Designing an antibody Fv against ParE

The target is ParE, a plasmid stabilization system protein from Hyphomicrobiales. Its site combines a strand near the N terminus with neighbouring helices, offering several arginines, some acidic residues and a group of leucines. Every structure and binding effect described here is computed, not measured.

Target sequence: MRLRLTRTAARQLDHVLADIARHNPSGADAVRRRIGACLELLLRHPYAGQTTDRRGIRRIVVSPYPYIMTYRVGADEVIVRTIRHTARRPGA

Starting binder: VH: QVQLVQSGAEVKKPGASVKVSCKASGYIFTFYSMHWVRQAPGQGLEWMGYIDLKNGKTKYNEKFKGKATMTSDTSASTAYMELSSLRSDDTAVYYCARVPGYGEFEDYWGQGTTVTVSS VL: DIVMTQSPSTLSASVGDRVTITCKASQSISNYLAWYQQKPGKAPKLLISDASDLDSGVPSRFSGSGSGTEFTLTISSLQPDDFATYFCQQTYSDPWTFGQGTKLEIK

Structure prediction before any mutation:
């Protein structure tokens, strides 16, 4: 099983980390490490994310950070399609 | 604004060595690998290998094992490639190009470093 | 090593023409295919990843298609800025390999 990011996902990740690092370089590294851990989880458990209403697309929250990855499971690969900030927090 | 700025052109004699630098800015250096690509005069592009900028692990195209040595200095956000025992057929432009972790494409390239090997 | 064969090696065309460049892999590479544009004296620039995903800031007249062993880059209406050399690259298997390039020249 191999895992890769689309160019879109890679660009989004680049923007996320750059935005955090502008004021908090260690925080950006912590988020990067957590994303790495989520990617390793998806390699071991590709169906761990929740299904979406888009055909073949799943999502996983990069807990405890407010980011969501969307991805597709192929025959022998996991393809991360987007990495973006959650648009909305759940109500308290 | 991602930038990769390479060291300047080099003229060397056969048998010498050269070390090309590639200084990165505008992103978190250690989330990426640095790939090196050469282009001989009038020729196509040839992938030489990479260094993982987090852990320093390298992978070389077998064609360049023993010729190229890739290193990095994370504190300086700089990757290096050293070419040893230079011959005239090592004359080329050498590019650094970053590849995102888990990405499989060179999304940003340095401007290239021309290495000329002549007697 | 996976051999990437581009055709044609040189293409002469006029502004406004529709041009197509093909890239053939010696074995299936799924959609692990990128296209680059290179102008004289400059570094390559990523145009397309994953066979068909246009990079941000690349004009919409560029498009890519294909999977498996055959891929195409199409420019729907050639502009003066498009005269350059184009390379495909497979990233399915190490060593990563480029096609030999297609030089697009003004007619």
């Amino acid at each position: 099983m191999r895992l890769r990011l689309t160019r879109t996902a890679a660009r989004q990740l680049d923007h996320v980390l750059a935005d955090i690092a502008r004021h908090n370089p260690s925080g950006a590294d912590a988020v990067r490490r957590r994303i790495g851990a989520c990617l390793e989880l998806l390699l071991r458990h590709p169906y761990a994310g929740q299904t979406t209403d888009r055909r073949g697309i799943r999502r996983i929250v990069v807990s405890p950070y407010p980011y969501i990855m969307t991805y597709r499971v192929g025959a022998d690969e996991v393809i991360v399609r987007t990495i973006r900030h959650t648009a909305r927090r759940p109500g308290a | 604004q991602v930038q990769l700025v390479q060291s300047g052109a080099e003229v060397k004699k056969p048998g010498a060595s050269v070390k090309v630098s590639c200084k990165a800015s505008g992103y978190i250096f250690t989330f990426y690998s640095m790939h090196w690509v050469r282009q001989a005069p009038g020729q196509g592009l040839e992938w030489m290998g990479y260094i993982d900028l987090k852990n320093g692990k390298t992978k070389y195209n077998e064609k360049f094992k023993g010729k190229a040595t890739m290193t990095s200095d994370t504190s300086a956000s700089t990757a290096y490639m050293e070419l040893s025992s230079l011959r005239s057929d090592d004359t080329a432009v050498y590019y650094c190009a970053r590849v995102p972790g888990y990405g499989e494409f060179e999304d940003y390239w340095g401007q290239g470093t021309t290495v000329t090997v002549s007697s | 090593d996976i051999v990437m064969t581009q055709s044609p090696s040189t293409l002469s065309a006029s502004v406004g023409d529709r041009v197509t460049i093909t890239c053939k892999a010696s074995q299936s590479i799924s959609n692990y295919l990128a296209w680059y544009q290179q102008k004289p004296g400059k570094a390559p620039k990523l145009l397309i990843s994953d066979a068909s995903d246009l990079d941000s800031g690349v004009p919409s007249r560029f498009s890519g298609s294909g999977s498996g062993t055959e891929f195409t880059l199409t420019i729907s209406s050639l502009q003066p800025d498009d005269f350059a050399t184009y390379f495909c690259q497979q990233t399915y298997s190490d060593p990563w390999t480029f096609g030999q390039g297609t030089k697009l020249e003004i007619k």

Binder residues carry H: or L: for the heavy or light chain, and target residues have no prefix. Numbering is sequential along each chain. Each step modifies the current lead, initially the starting binder, and is compared with it.

Step 1 combines H:Tyr32Glu in CDR-H1 with L:Asp55Trp in CDR-L2. The predicted verdict is a greatly impaired binder. In the lead, the tyrosine hydrogen-bonds to Asp14 and the aspartate forms salt bridges with Arg7 and Arg11. The variant cannot be placed reliably, plausibly because it puts an acid beside Asp14 and removes one from the arginines.

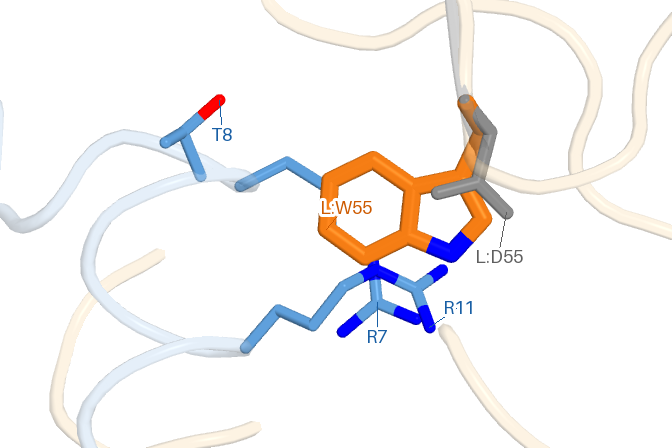
L:Asp55Trp on the earlier pose near Arg7 and Arg11, with the old side chain gray, the new orange and target residues blue. Each close-up shows one of several predicted models, with close polar atoms joined by dashes; a bond that most other predictions lack is treated as absent in the text.

Step 2, H:Glu104Tyr in CDR-H3, is computed to be highly beneficial. The glutamate only grazes Arg2 and Arg4, whereas the tyrosine packs against Arg4, as L:Asp50 now does too. An aromatic ring can lie against arginine's flat, charged end, which may be worth more than a loosely placed opposite charge. This variant becomes the current lead.

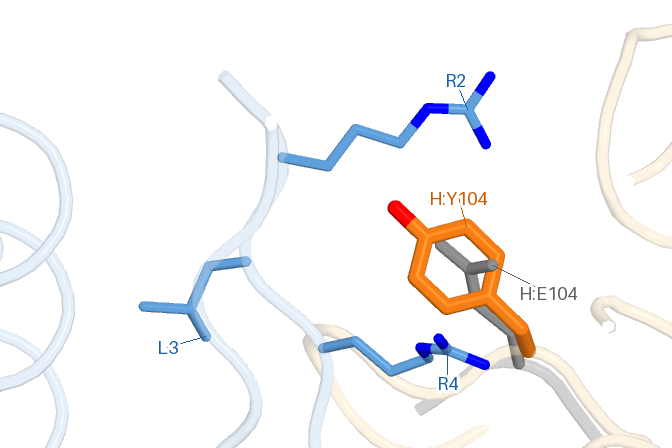
H:Glu104Tyr beside Arg2, Leu3 and Arg4.

Once step 3 introduces L:Asn31Asp and L:Thr91Ser, the modelled interaction stays about the same. Position L:31 trades its hydrogen bond to Arg4 for a salt bridge, but nearby Glu77 may repel the new charge. Position L:91 hardly engages either way, and some packing on Arg4 and Arg11 is lost elsewhere. The lead stands.

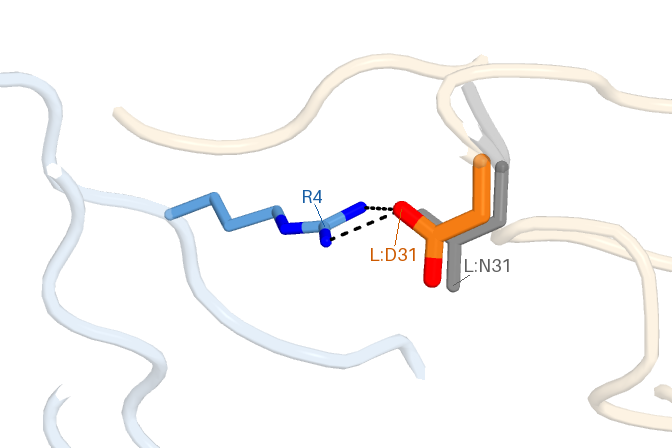
L:Asn31Asp beside Arg4.

Step 4 examines H:Tyr102His, H:Tyr104Trp, L:Asp50Tyr and L:Ser56Trp, and the result is a large predicted loss. In the lead, H:Tyr102 nestles against Leu3, Leu5 and Leu39, pairs backbones with Leu5 and hydrogen-bonds to Glu40. H:Tyr104 and L:Asp50 hold Arg4, while L:Ser56 touches Arg11. No dependable pose emerges, so poorer leucine packing and the missing L:Asp50 salt bridge are only possible causes.

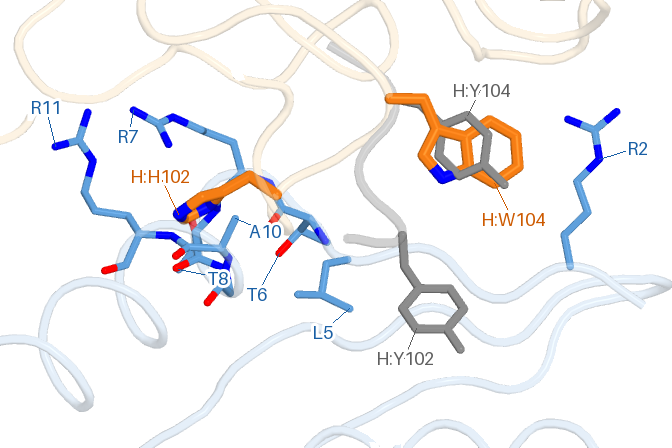
H:Tyr102His and H:Tyr104Trp on the earlier pose, near Arg2, Leu5 and Arg7.

Applied in step 5, H:Tyr102Met with H:Gly103Glu is expected to disfavor binding strongly. The variant's placement is uncertain. It removes the ring from the leucines and adds bulk and charge where glycine skims Leu5, either of which could suit this nonpolar patch poorly.

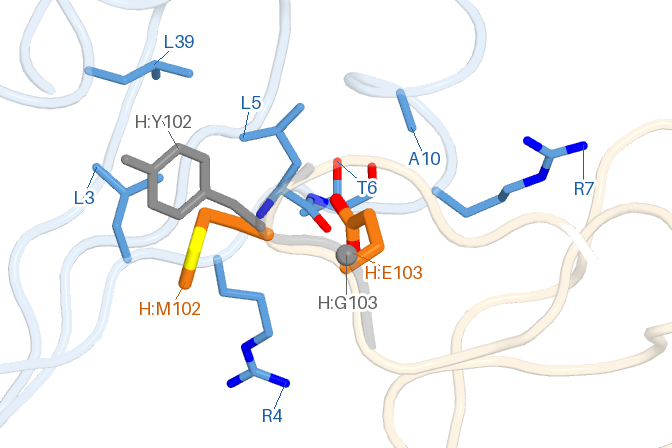
H:Tyr102Met and H:Gly103Glu on the earlier pose, near Leu3, Leu5 and Leu39.

Step 6 makes H:Tyr104Gln alone, and the prediction is an impaired binder. Glutamine still lies against Arg4, and H:Tyr102 gains packing there while L:Asp50 loses it. Merely touching Arg4 thus seems less useful than covering it with tyrosine's ring.

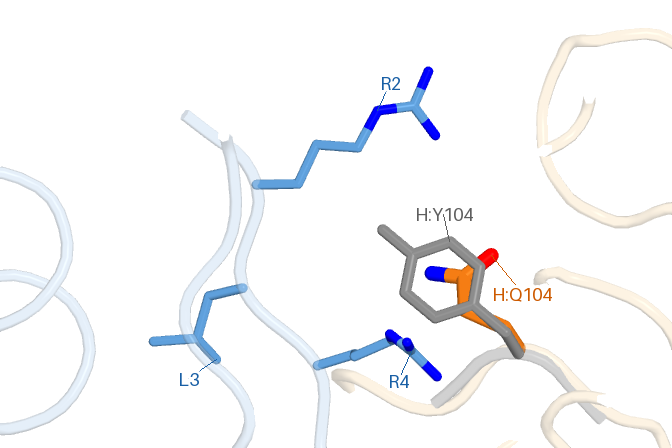
H:Tyr104Gln beside Arg2, Leu3 and Arg4.

Step 7 pairs H:Tyr104Leu with H:Asp107Trp, and the computed verdict is severely detrimental. The pair removes the ring on Arg4 and the CDR-H3 acid that bridges to Arg7. Both losses could matter, but the new contacts cannot be read with confidence.

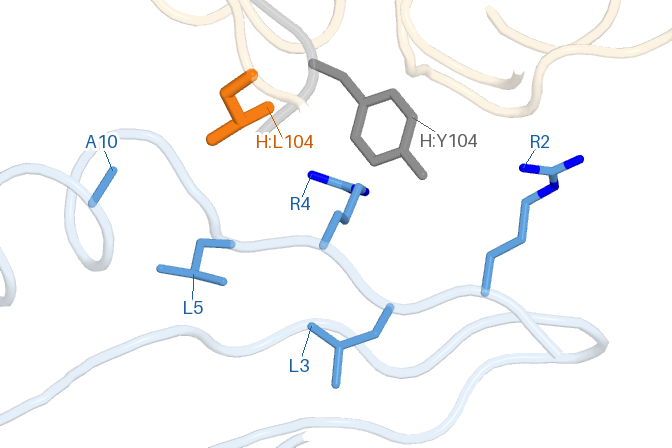
H:Tyr104Leu near Arg2, Arg4 and Leu5.

Once H:Tyr104Leu and L:Tyr32Lys enter in step 8, the predicted interaction weakens sharply. L:Tyr32, in CDR-L1, normally rests on Arg2 and Arg4 and hydrogen-bonds to Glu77. The variant finds no convincing pose, perhaps because Arg4 loses two aromatic neighbours and gains a positive one.

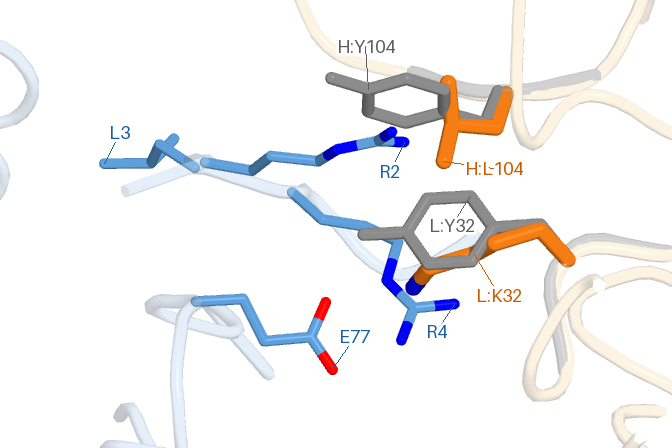
L:Tyr32Lys and H:Tyr104Leu on the earlier pose, near Arg2, Arg4 and Glu77.

Step 9 examines H:Phe31Asn, H:Lys54Arg, H:Glu106Met and L:Asn31Asp, and the result is a predicted gain. Position H:31 gives up packing on Leu13 and Arg32 for glancing contacts, H:Arg54 just reaches Arg32, and H:106 makes no lasting contact before or after. L:Asp31 bridges to Arg4, again near Glu77. Elsewhere H:Tyr32 settles against Asp14, while some light-chain packing on Arg2 and Arg11 disappears. No single mutation can take the credit, and all four pass into the current lead.

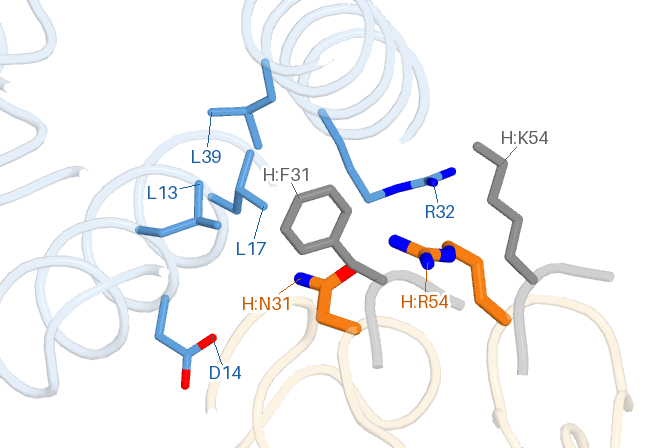
H:Phe31Asn and H:Lys54Arg near Leu13, Asp14, Leu17 and Arg32.

Applied in step 10, H:Arg54Tyr with H:Tyr102Gln disfavors modelled binding. The new tyrosine leans on Arg32. Glutamine keeps the backbone bond and the contacts with Leu3 and Leu5, but loses Leu39 and Glu40, suggesting that it fills this patch less fully than a ring.

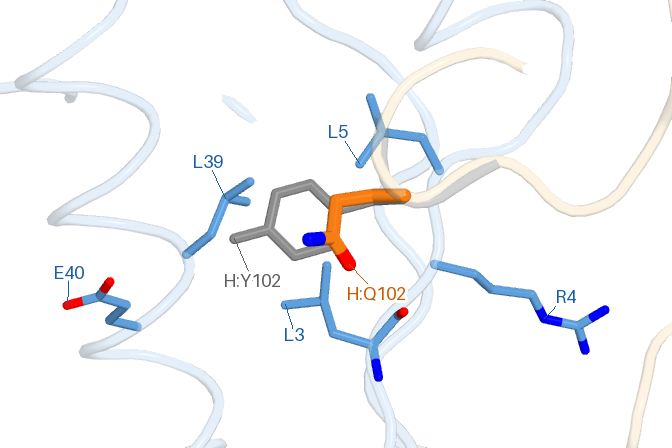
H:Tyr102Gln with Leu3, Leu5, Leu39 and Glu40.

Step 11 combines H:Asp107Trp, H:Tyr108Gln, L:Tyr32Gln and L:Tyr92Trp. The predicted verdict is an impaired binder. H:Trp107 covers Arg7, Ala10 and Arg11 but forfeits the salt bridge, and H:108 loses its faint touch on Arg7. L:Gln32 stays on Arg4 without bonding to Glu77, which L:Trp92 now touches. New polar contacts, including L:Asp53 with Arg7 and L:Ser30 with Glu77, apparently fail to compensate.

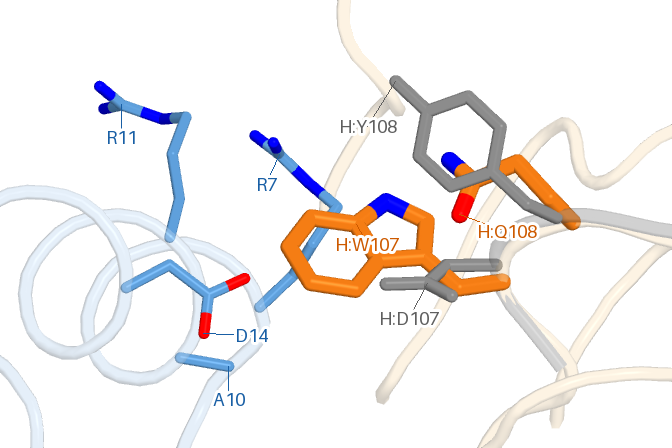
H:Asp107Trp and H:Tyr108Gln near Arg7, Ala10 and Arg11.

Step 12 brings L:Tyr32His, L:Asp50Glu, L:Asp53Lys and L:Asp55Asn, and is computed to be very detrimental. The mutations alter the partners of Arg4, Arg7 and Glu77, and no trustworthy pose results. CDR-L2 loses two acids and gains a lysine, probably a poor match for an arginine-rich surface.

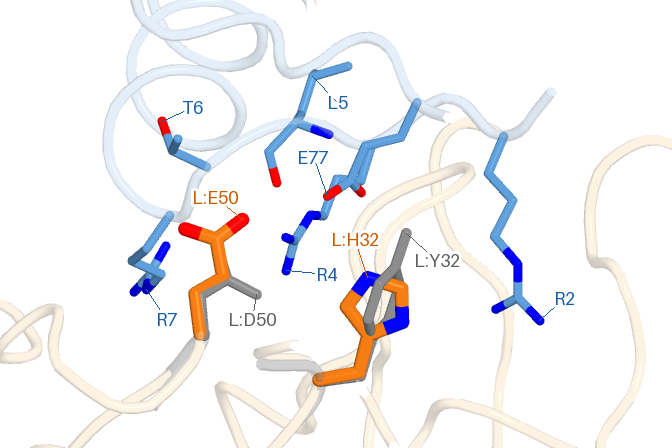
L:Tyr32His and L:Asp50Glu on the earlier pose, near Arg4, Arg7 and Glu77.

Once step 13 introduces H:Asn31Thr, H:Gly103Ala, L:Thr91Asp and L:Trp96Arg, the modelled interaction weakens greatly. Threonine gains packing on Arg32, alanine brushes Leu5 as glycine does, and neither CDR-L3 position holds the target before or after. These contacts do not explain the loss.

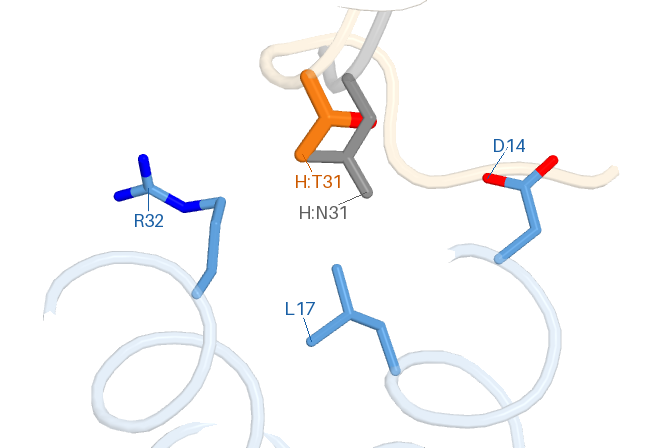
H:Asn31Thr near Asp14, Leu17 and Arg32.

Step 14 examines H:Tyr102Val, H:Tyr104Glu, H:Phe105Tyr and L:Tyr32Asn, and the result is a steep predicted loss. Three rings that meet the leucines or Arg4 vanish, and the ring lying on Thr6 and Arg7 gains a hydroxyl. Reduced aromatic packing is a likely cause, though the pose is too uncertain to confirm it.

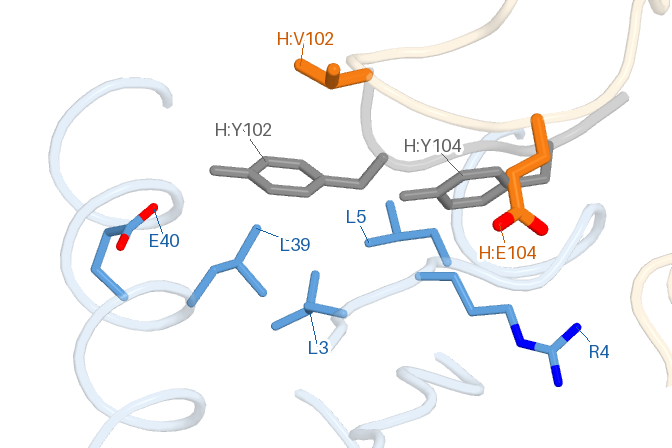
H:Tyr102Val and H:Tyr104Glu on the earlier pose, near Arg4, Leu5 and Leu39.

Applied in step 15, H:Asp52Asn with H:Gly103Ala is predicted to favor binding. Position H:52, in CDR-H2, has no stable target contact in either form, and H:103 still only skims Leu5. H:Ile28 gains packing on Ala18, while H:Arg98 loses its salt bridge to Asp14 and H:Tyr102 its hydrogen bond to Glu40. The contacts leave the gain unexplained, although a shift in loop shape is possible. Both mutations are kept.

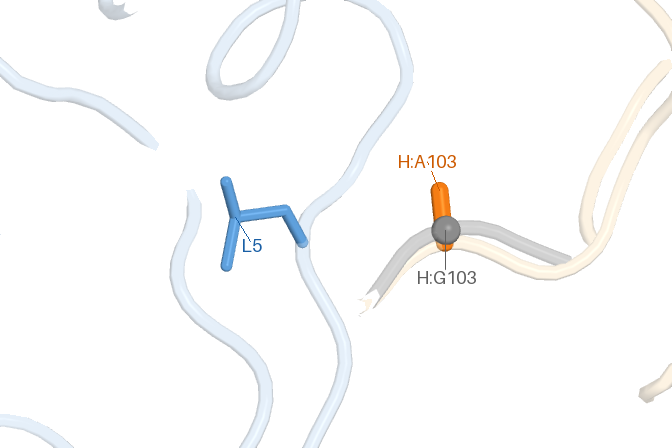
H:Gly103Ala beside Leu5.

The step 15 variant is the best overall, with a confidently modelled interface and far better predicted binding than the start. It carries H:Phe31Asn, H:Asp52Asn, H:Lys54Arg, H:Gly103Ala, H:Glu104Tyr, H:Glu106Met and L:Asn31Asp.

Final binder: VH: QVQLVQSGAEVKKPGASVKVSCKASGYIFTNYSMHWVRQAPGQGLEWMGYINLRNGKTKYNEKFKGKATMTSDTSASTAYMELSSLRSDDTAVYYCARVPGYAYFMDYWGQGTTVTVSS VL: DIVMTQSPSTLSASVGDRVTITCKASQSISDYLAWYQQKPGKAPKLLISDASDLDSGVPSRFSGSGSGTEFTLTISSLQPDDFATYFCQQTYSDPWTFGQGTKLEIK

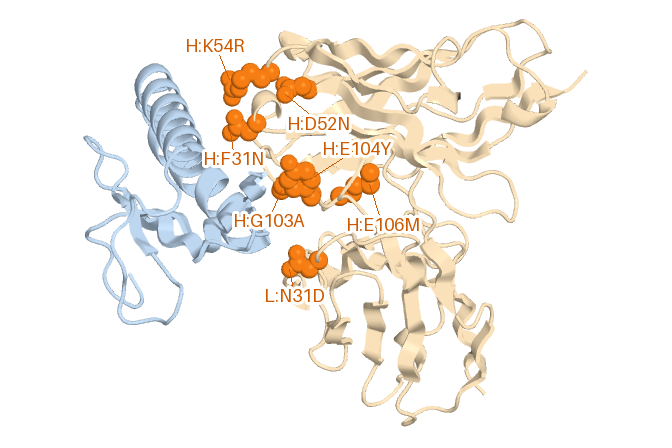
The final complex, with ParE pale blue, the binder pale orange and side chains that differ from the start as orange spheres.

For this target, the predictions favor meeting arginines with both rings and acids. Arg4 takes H:Tyr104 and L:Tyr32, with salt bridges from L:Asp31 and L:Asp50. Arg7 takes H:Phe105, with salt bridges from H:Asp107 and L:Asp55. The clearest preference is tyrosine at H:104, which beats glutamate and glutamine in single mutations; the others are inferred from contacts and grouped changes.

The predictions also favor tyrosine at H:102, spanning Leu3, Leu5 and Leu39 while its backbone bonds to Leu5, and a small residue at H:103. Around the rim, nonpolar H:Ile28 meets Leu17 and Ala18, H:Tyr32 bonds to Asp14, and L:Tyr92 holds Arg2. The changes to avoid, on this evidence, are replacing the central tyrosines with smaller or charged residues, stripping acids from around Arg4 and Arg7, and adding bulky rings at the expense of salt bridges.